# Exploring a nanobody's interface with YgiN

The starting design is a 120-residue nanobody that sits against the quinol monooxygenase YgiN from Actinomycetes, covering a loop and the helical and strand segments beside it.

Target sequence: MSLHVVAECRAAVGREDRLRTALEAMIEPSLAEPGCLSYQPFVNPNDPAHLVVVEEWTDAAALEAHFTTQHFKHVAEVFDEILAEPLAIHRLTPE

Starting nanobody: QVQLQESGGGLVQPGGSLRLSCAASGFTLSSYNMYWVRQAPEKGLEWVSTIKRDDGRTYYKDSVKGRFTVSRDNAKNTLYLQMNSLKPEDAAQYYCATLKGGMLDAFEYRGQGTQVTVSS

Predicted structure:
Amino acid sequence: MSLHVVAECRAAVGREDRLRTALEAMIEPSLAEPGCLSYQPFVNPNDPAHLVVVEEWTDAAALEAHFTTQHFKHVAEVFDEILAEPLAIHRLTPE
Amino acid sequence: QVQLQESGGGLVQPGGSLRLSCAASGFTLSSYNMYWVRQAPEKGLEWVSTIKRDDGRTYYKDSVKGRFTVSRDNAKNTLYLQMNSLKPEDAAQYYCATLKGGMLDAFEYRGQGTQVTVSS
């Protein structure tokens, strides 16, 4: 059973384009991970500081491996500078 | 040994004020992004405020902006949350924390919390 994830990101004022660019740069390396089934960032049309990544992973272990990758560690350092609030990771469990 | 200890909670009437403290030991507060988060009974964890490492930029949840002020005293290694104009919806257990990878649901360190109760 695959794992569906929604990650919510909120940029600090004036950092909206940097957040978008950072998330765009995550697409190719994340899709190259063996357990990544999809990785799709979206911008909230009512709030350009609010971006959401809709993700699918083969299992929870694949998601945990994602957090150890070089590309995630790099983007987390970027987020440390540009996000106003903590990254919210919602793991969606089947009913 | 890393410790965070929150204090300053209590019972106040709507419109009242409280100042929460978070004393840190075993690490330097200014080297970490520090967060205030809260949890009301039977509700999920909610972000309240951030103070960024080093330069101390501050950010607030919209519903508390203008009412709450986060600050840091580096000499005392202590984080504060000044809460003014308190509302019933602010009632919760308040925690100061550091977060793994900046992720809300992944505490690196946090205290035991301090209870804030707002009632008429």

Numbering is sequential along each chain and follows no antibody scheme. All structures here are modelled, and the effects on binding are estimates untested by experiment.

The binder's Y35, W47, L99 and L104 surround target P86. In CDR2, T50, K52 and R57 hydrogen-bond to the target's backbone, while R53 forms a salt bridge with target D80. In CDR3, G102 and L104 pair backbone to backbone with target L87, M103 rests on a hydrophobic patch, and D105 forms a salt bridge with target R91.

Each candidate mutates the best design so far, initially this nanobody.

## K52->M + G102->I + M103->E

Problem: K52 hydrogen-bonds to the backbone of target D80 and L83, G102 pairs with target L87, and M103 contacts target F67, L87 and I89. Is binding better after these mutations, or not?

Solution: Not. It is predicted to be far worse, and no reliable pose emerges. Losing lysine's hydrogen bonds and placing a charge on a hydrophobic patch may both contribute.

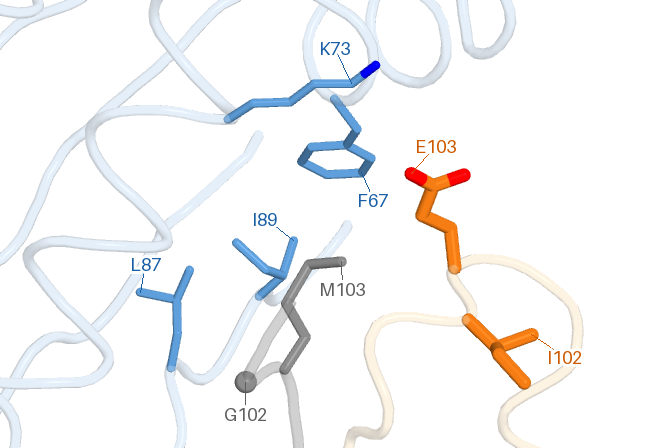
M103->E and G102->I laid onto the earlier pose near target F67, L87 and I89, with old side chains gray, new ones orange and target residues blue. Throughout, dashed lines are the polar contacts of just the one model drawn; the text goes by what most predictions agree on, which may be fewer bonds.

## Y35->W + R53->W + R57->Y

Problem: Y35 touches target P86, and R53 pairs with target D80. R57 bonds to target E81's backbone but lies near the target's like-charged R15. Do the mutations strengthen, weaken or preserve binding?

Solution: They weaken it greatly, by this estimate. The binder's placement becomes uncertain, perhaps because two tryptophans crowd the interface.

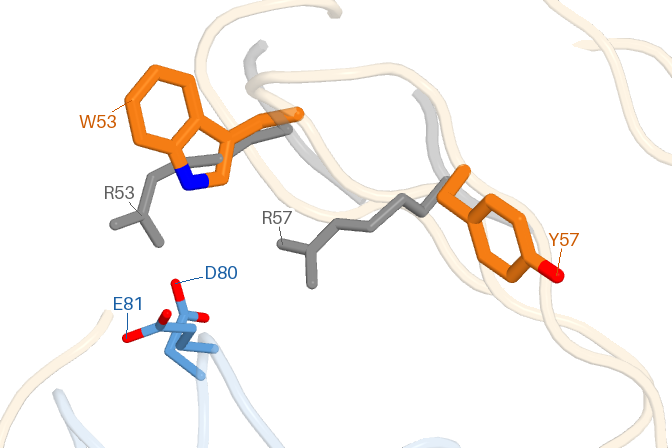
R57->Y and R53->W overlaid on the earlier pose, with target D80 and E81.

## N33->Y + L99->Y + G102->I

Problem: N33 grazes target D80, L99 rests on target P86, and G102 pairs with target L87. What is the consequence for target engagement?

Solution: Much weaker engagement is predicted, without a dependable pose. All three side chains grow and may obstruct the close approach that backbone pairing needs.

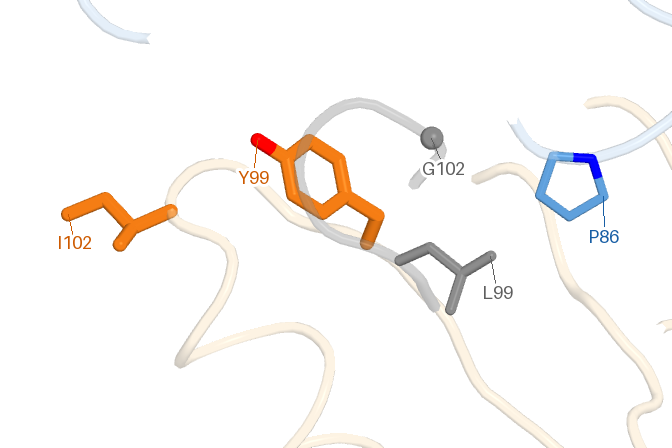
L99->Y and G102->I on the earlier pose, beside target P86.

## N33->R + L104->F

Problem: N33 lightly contacts target D80, while L104 touches target P86 and pairs with target L87. Does this candidate sacrifice binding strength?

Solution: Yes, much of the predicted strength is lost. Arginine might seem suited to the acidic D80, but the modelled complex is too uncertain to explain the result.

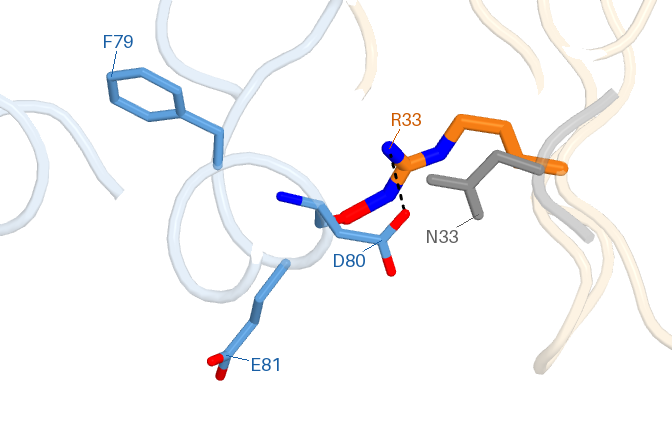
N33->R with target F79, D80 and E81.

## M103->I

Problem: M103 lies against target F67, L87 and I89. Does isoleucine make the binder stick better?

Solution: No, predicted binding stays roughly where it was. I103 touches the same three residues, suggesting that either hydrophobic side chain serves. Binder D105 loses its salt bridge with target R91. The starting design remains the best design so far.

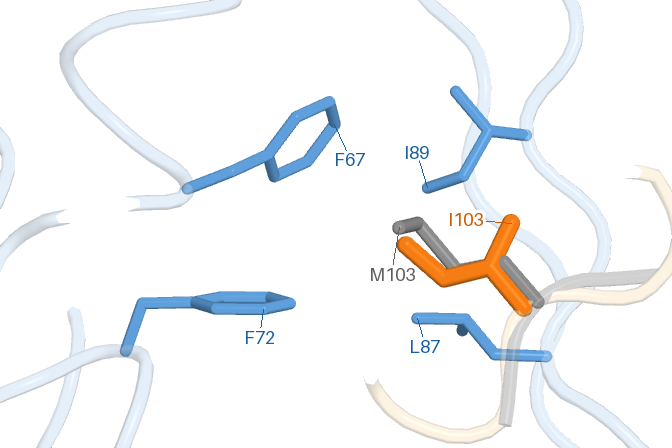
M103->I among target F67, F72, L87 and I89.

## K52->V + G102->N

Problem: Both original residues hydrogen-bond to the target's backbone, K52 at D80 and L83, and G102 at L87. How does this modification rate?

Solution: Very harmful, the prediction suggests, with no trustworthy pose. Valine lacks lysine's reach and amino group, though asparagine at 102 could also be responsible.

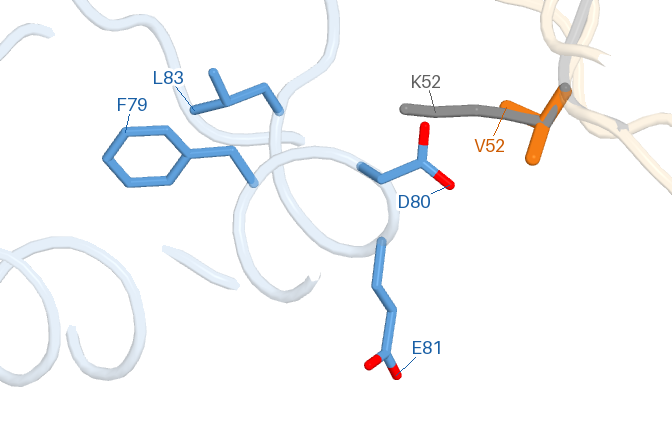
K52->V superimposed on the earlier pose, near target D80, E81 and L83.

## G101->A + M103->I + A106->M

Problem: G101 and A106 make no consistent target contact, and M103 touches target F67, L87 and I89. Is binding better afterward, or not?

Solution: Better, yes, as predicted, and all three mutations carry forward. I103 contacts target F72, L87 and I89, A101 brushes target F72 and A76, and M106 just reaches target F67. Binder R57 loses its bond to target E81. Since M103->I alone changes little, the gain plausibly involves wider hydrophobic coverage from its neighbours.

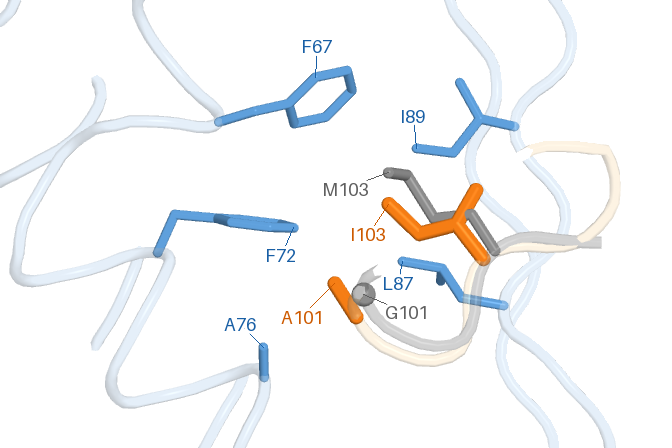
M103->I and G101->A with target F67, F72, A76, L87 and I89.

## N33->I + Y35->N + R57->K

Problem: N33 now hydrogen-bonds to target D80's side chain and backbone, Y35 touches target P86, and R57 grazes target E81. Is binding strengthened, weakened or preserved?

Solution: Greatly weakened, by this estimate, and the pose is unresolved. Isoleucine cannot supply asparagine's hydrogen bonds, and removing the aromatic ring probably uncovers the target's proline.

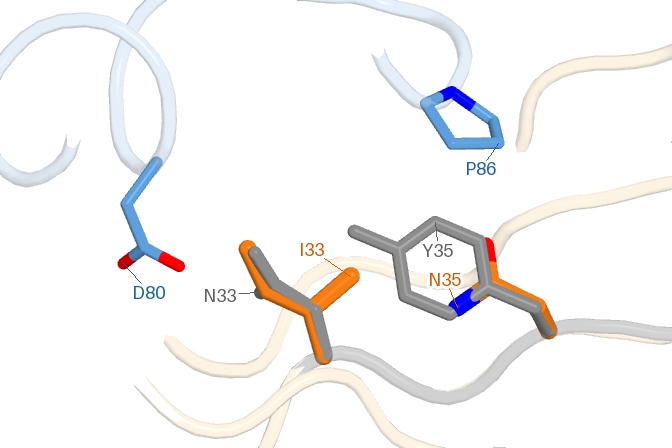
N33->I and Y35->N on the earlier pose, with target D80 and P86.

## K52->N + I103->L

Problem: K52 bonds to the backbone of target D80 and L83, and I103 contacts target F72, L87 and I89. What happens to engagement?

Solution: It is expected to be far weaker, with no convincing pose. Leucine is a fairly conservative replacement, so suspicion falls on shortening K52, although that mutation is not isolated.

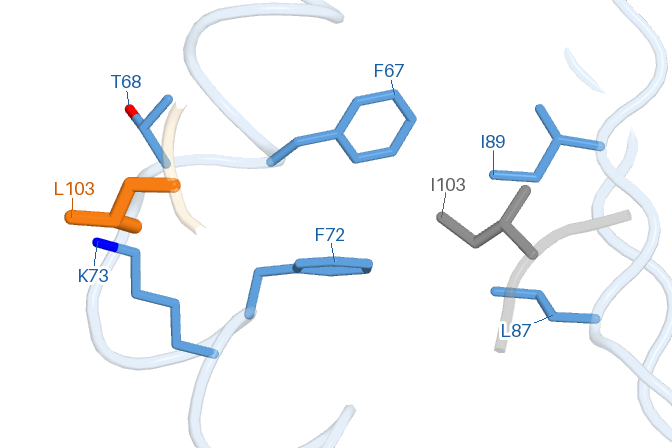
I103->L placed on the earlier pose among target F67, F72, L87 and I89.

## R53->E + I103->V + L104->E

Problem: R53 pairs with target D80, I103 touches target F72, L87 and I89, and L104 meets target P86 and L87. Is binding strength sacrificed, kept or gained?

Solution: Sacrificed, and heavily, in a prediction that leaves the binder's position unclear. The two new glutamates may be unwelcome, one near an acidic residue and the other against a nonpolar surface.

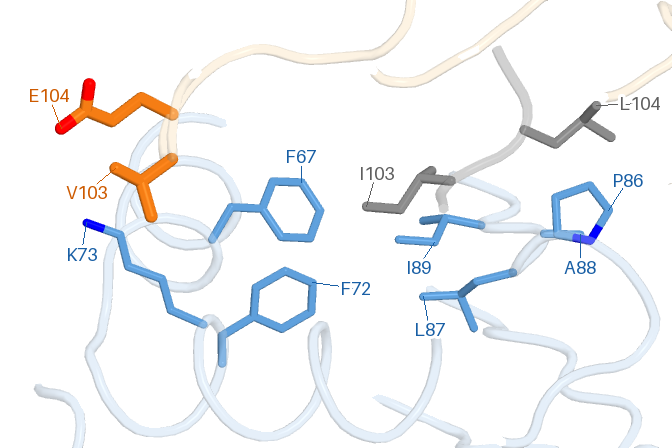
I103->V and L104->E on the earlier pose, with target F72, P86, L87 and I89.

## I103->W

Problem: I103 sits against target F72, L87 and I89. Does tryptophan make the binder stick better?

Solution: No, it makes predicted binding worse. W103 contacts target F72, A76 and I89 but no longer L87, and binder L104 loses its packing against target P86. The large ring seems to fit only by disturbing nearby contacts.

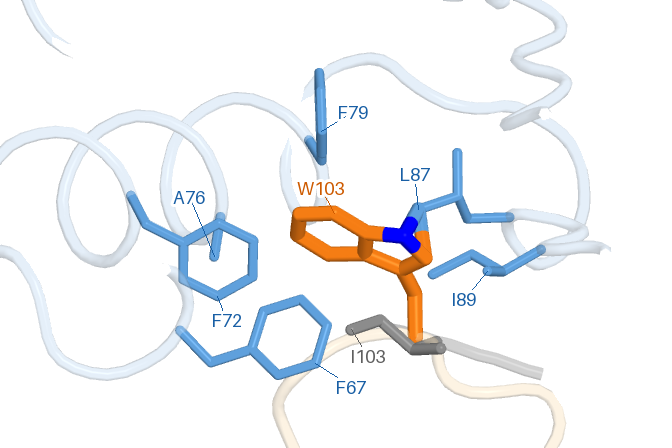
I103->W with target F72, A76, L87 and I89.

## Y35->M + T50->Y + Y59->W

Problem: Y35 touches target P86, T50 bonds to target A84's backbone, and Y59 covers target A12 and A84. How does this combination rate?

Solution: Most likely very harmful, as computed, and no clear pose is found. Tyrosine at 50 probably cannot put its hydroxyl where threonine does, but any of the three could contribute.

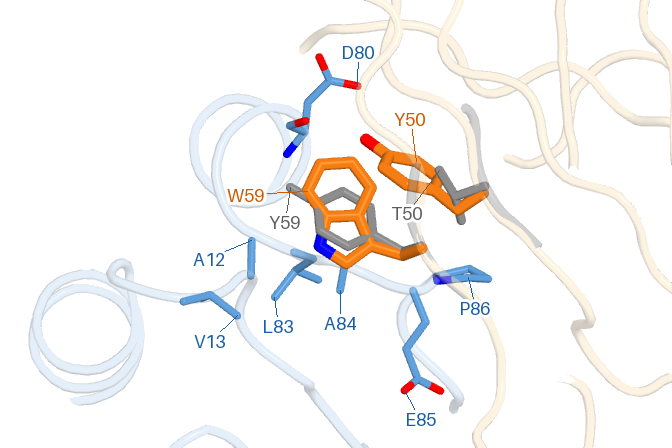
Y59->W and T50->Y overlaid on the earlier pose, near target A12, V13, A84 and P86.

## A101->G + I103->F

Problem: A101 brushes target F72 and A76, while I103 contacts target F72, L87 and I89. Is binding better with this pair, or not?

Solution: Not. Predicted binding is far worse. G101 has no lasting contact, and F103 leaves target F72 and I89 to lie against A76, F79, D80, L83 and L87. As with tryptophan, an aromatic ring seems unable to reproduce isoleucine's fit. Glycine may also loosen the loop.

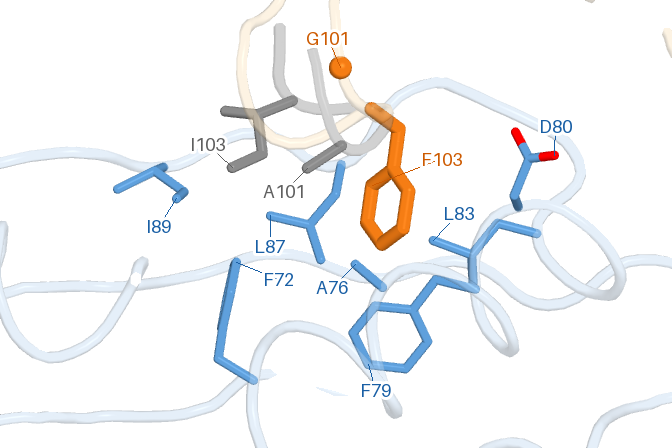
I103->F and A101->G with target F72, A76, F79, D80, L83 and L87.

## L99->Y + I103->T

Problem: L99 rests on target P86, and I103 on target F72, L87 and I89. What follows for target engagement?

Solution: Probably far weaker engagement, according to the model. The pose shifts, Y99 only skims target P86 and L87, and T103 holds no stable contact. Binder L104 moves from target P86 to F67, and binder M106 settles on target P86 and L87. Both backbone bonds to L87 disappear, and the new packing apparently cannot compensate.

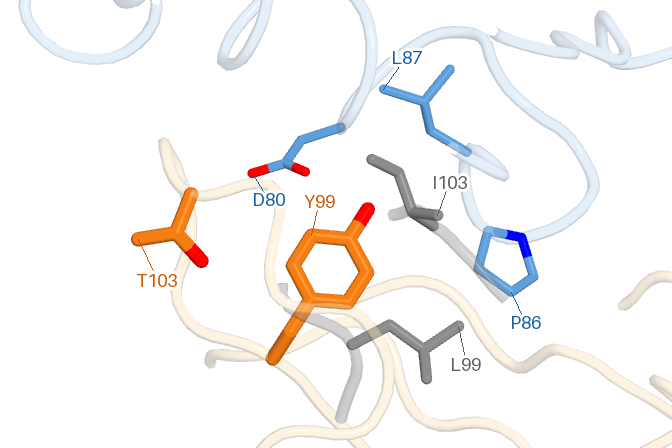
I103->T and L99->Y near target D80, P86 and L87, with the old binder laid onto the new pose.

## R57->Y

Problem: R57 makes only glancing contact with target E81. Does tyrosine sacrifice binding strength?

Solution: No, predicted strength improves, and Y57 is kept. It makes no persistent contact itself. However, binder K52 and Y59 gain bonds to the backbone of target E81 and V13, respectively. Binder A101 packs against target A76, while I103 loses target I89. The benefit looks indirect, perhaps from removing a positive charge that initially lay near target R15. The earlier loss with Y35->W + R53->W + R57->Y therefore probably reflects one or both tryptophans.

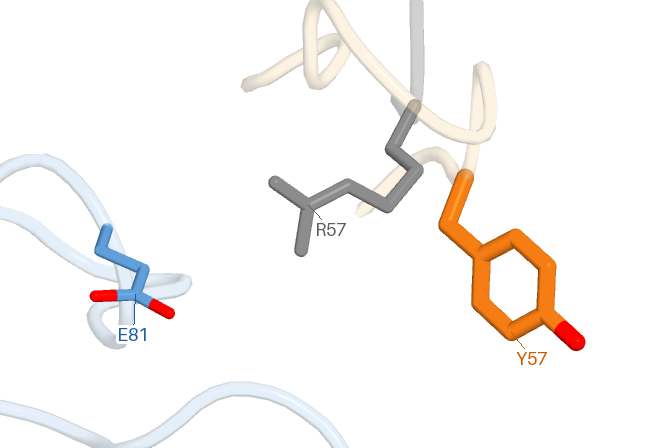
R57->Y beside target E81.

## Y35->D + G102->A

Problem: Y35 lies against target P86, and G102 pairs with target L87. How do these mutations rate?

Solution: Very harmful, by prediction, leaving no credible pose. Aspartate trades a packing ring for a charge, and even a methyl group at 102 might hinder backbone pairing.

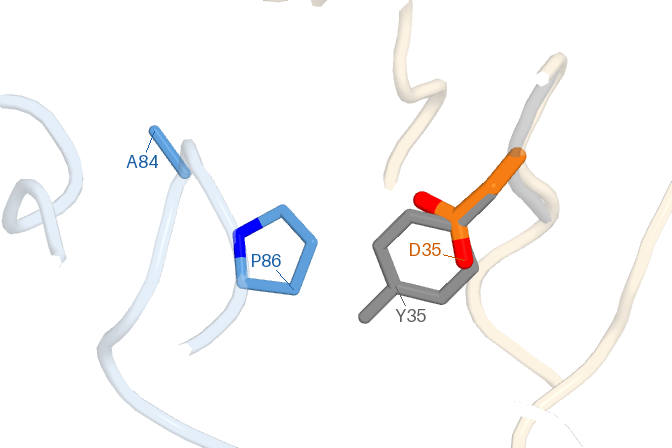
Y35->D on the earlier pose, with target A84 and P86.

## Y32->R + L99->G

Problem: Y32 has no regular target contact, and L99 touches target P86. Is binding better after these mutations, or not?

Solution: Better, yes, in the prediction, and both are kept. R32 still lacks a steady partner, and G99 grazes target D80. Binder G102 gains a backbone bond with target A76, I103 packs against that alanine, and M106 reaches target F72. Binder R53 loses its salt bridge, and A101 its packing on target A76. Glycine may let CDR3 settle against the helix, though its effect cannot be separated from arginine's.

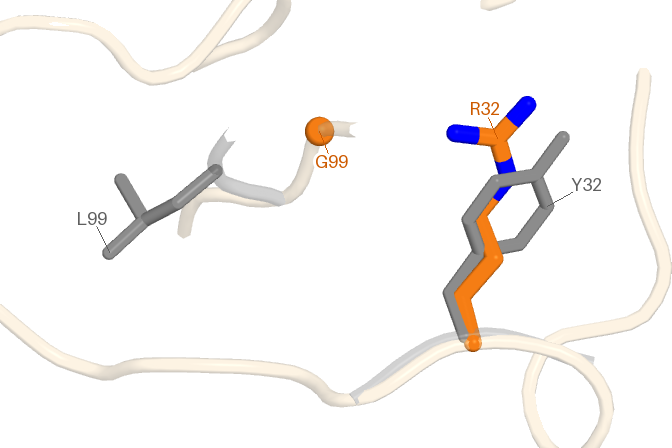
L99->G and Y32->R, with the old binder laid onto the new pose.

## What this target wants from a binder

The best design overall carries Y32->R + R57->Y + L99->G + G101->A + M103->I + A106->M. It is predicted to bind far better than the start, through a confidently modelled interface.

Final sequence: QVQLQESGGGLVQPGGSLRLSCAASGFTLSSRNMYWVRQAPEKGLEWVSTIKRDDGYTYYKDSVKGRFTVSRDNAKNTLYLQMNSLKPEDAAQYYCATGKAGILDMFEYRGQGTQVTVSS

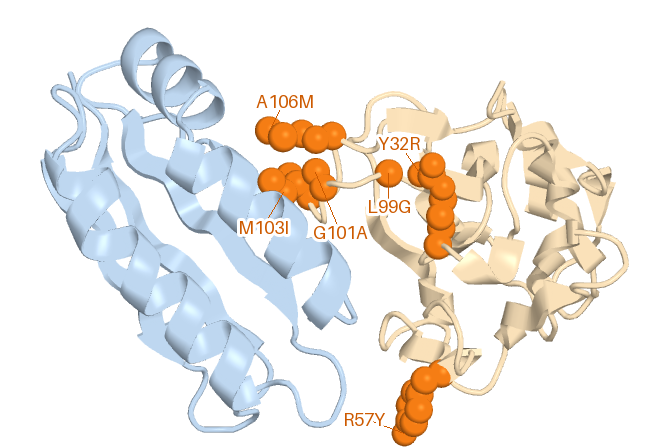
The final complex, with the target pale blue, the binder pale orange and side chains that differ from the start as orange spheres.

The predictions favor a binder that hydrogen-bonds to the target's exposed backbone. The long, positive K52 reaches target D80, E81 and L83, the small hydroxyl-bearing T50 meets target A84, and Y59 bonds to target V13 while covering A12 and A84. In CDR3, G102 pairs with target A76 and L87, and L104 with L87.

They also favor aromatic residues around target P86, supplied by Y35, W47 and F107, and hydrogen-bond partners for target D80, supplied by N33 and Y35. The target's hydrophobic patch of F67, F72, A76, L87 and I89 suits medium-sized, nonaromatic side chains such as I103 and M106. Tyrosine at binder position 57 and glycine at 99, the latter tested only alongside R32, seem to help indirectly. Neither starting salt bridge appears essential.

The predictions discourage aromatic rings at binder position 103, and probably polar or charged groups there. Every candidate replacing N33, Y35, K52, G102 or L104 also fares far worse. Those replacements always accompany other mutations, so keeping these residues is prudent, although their individual contributions remain unknown.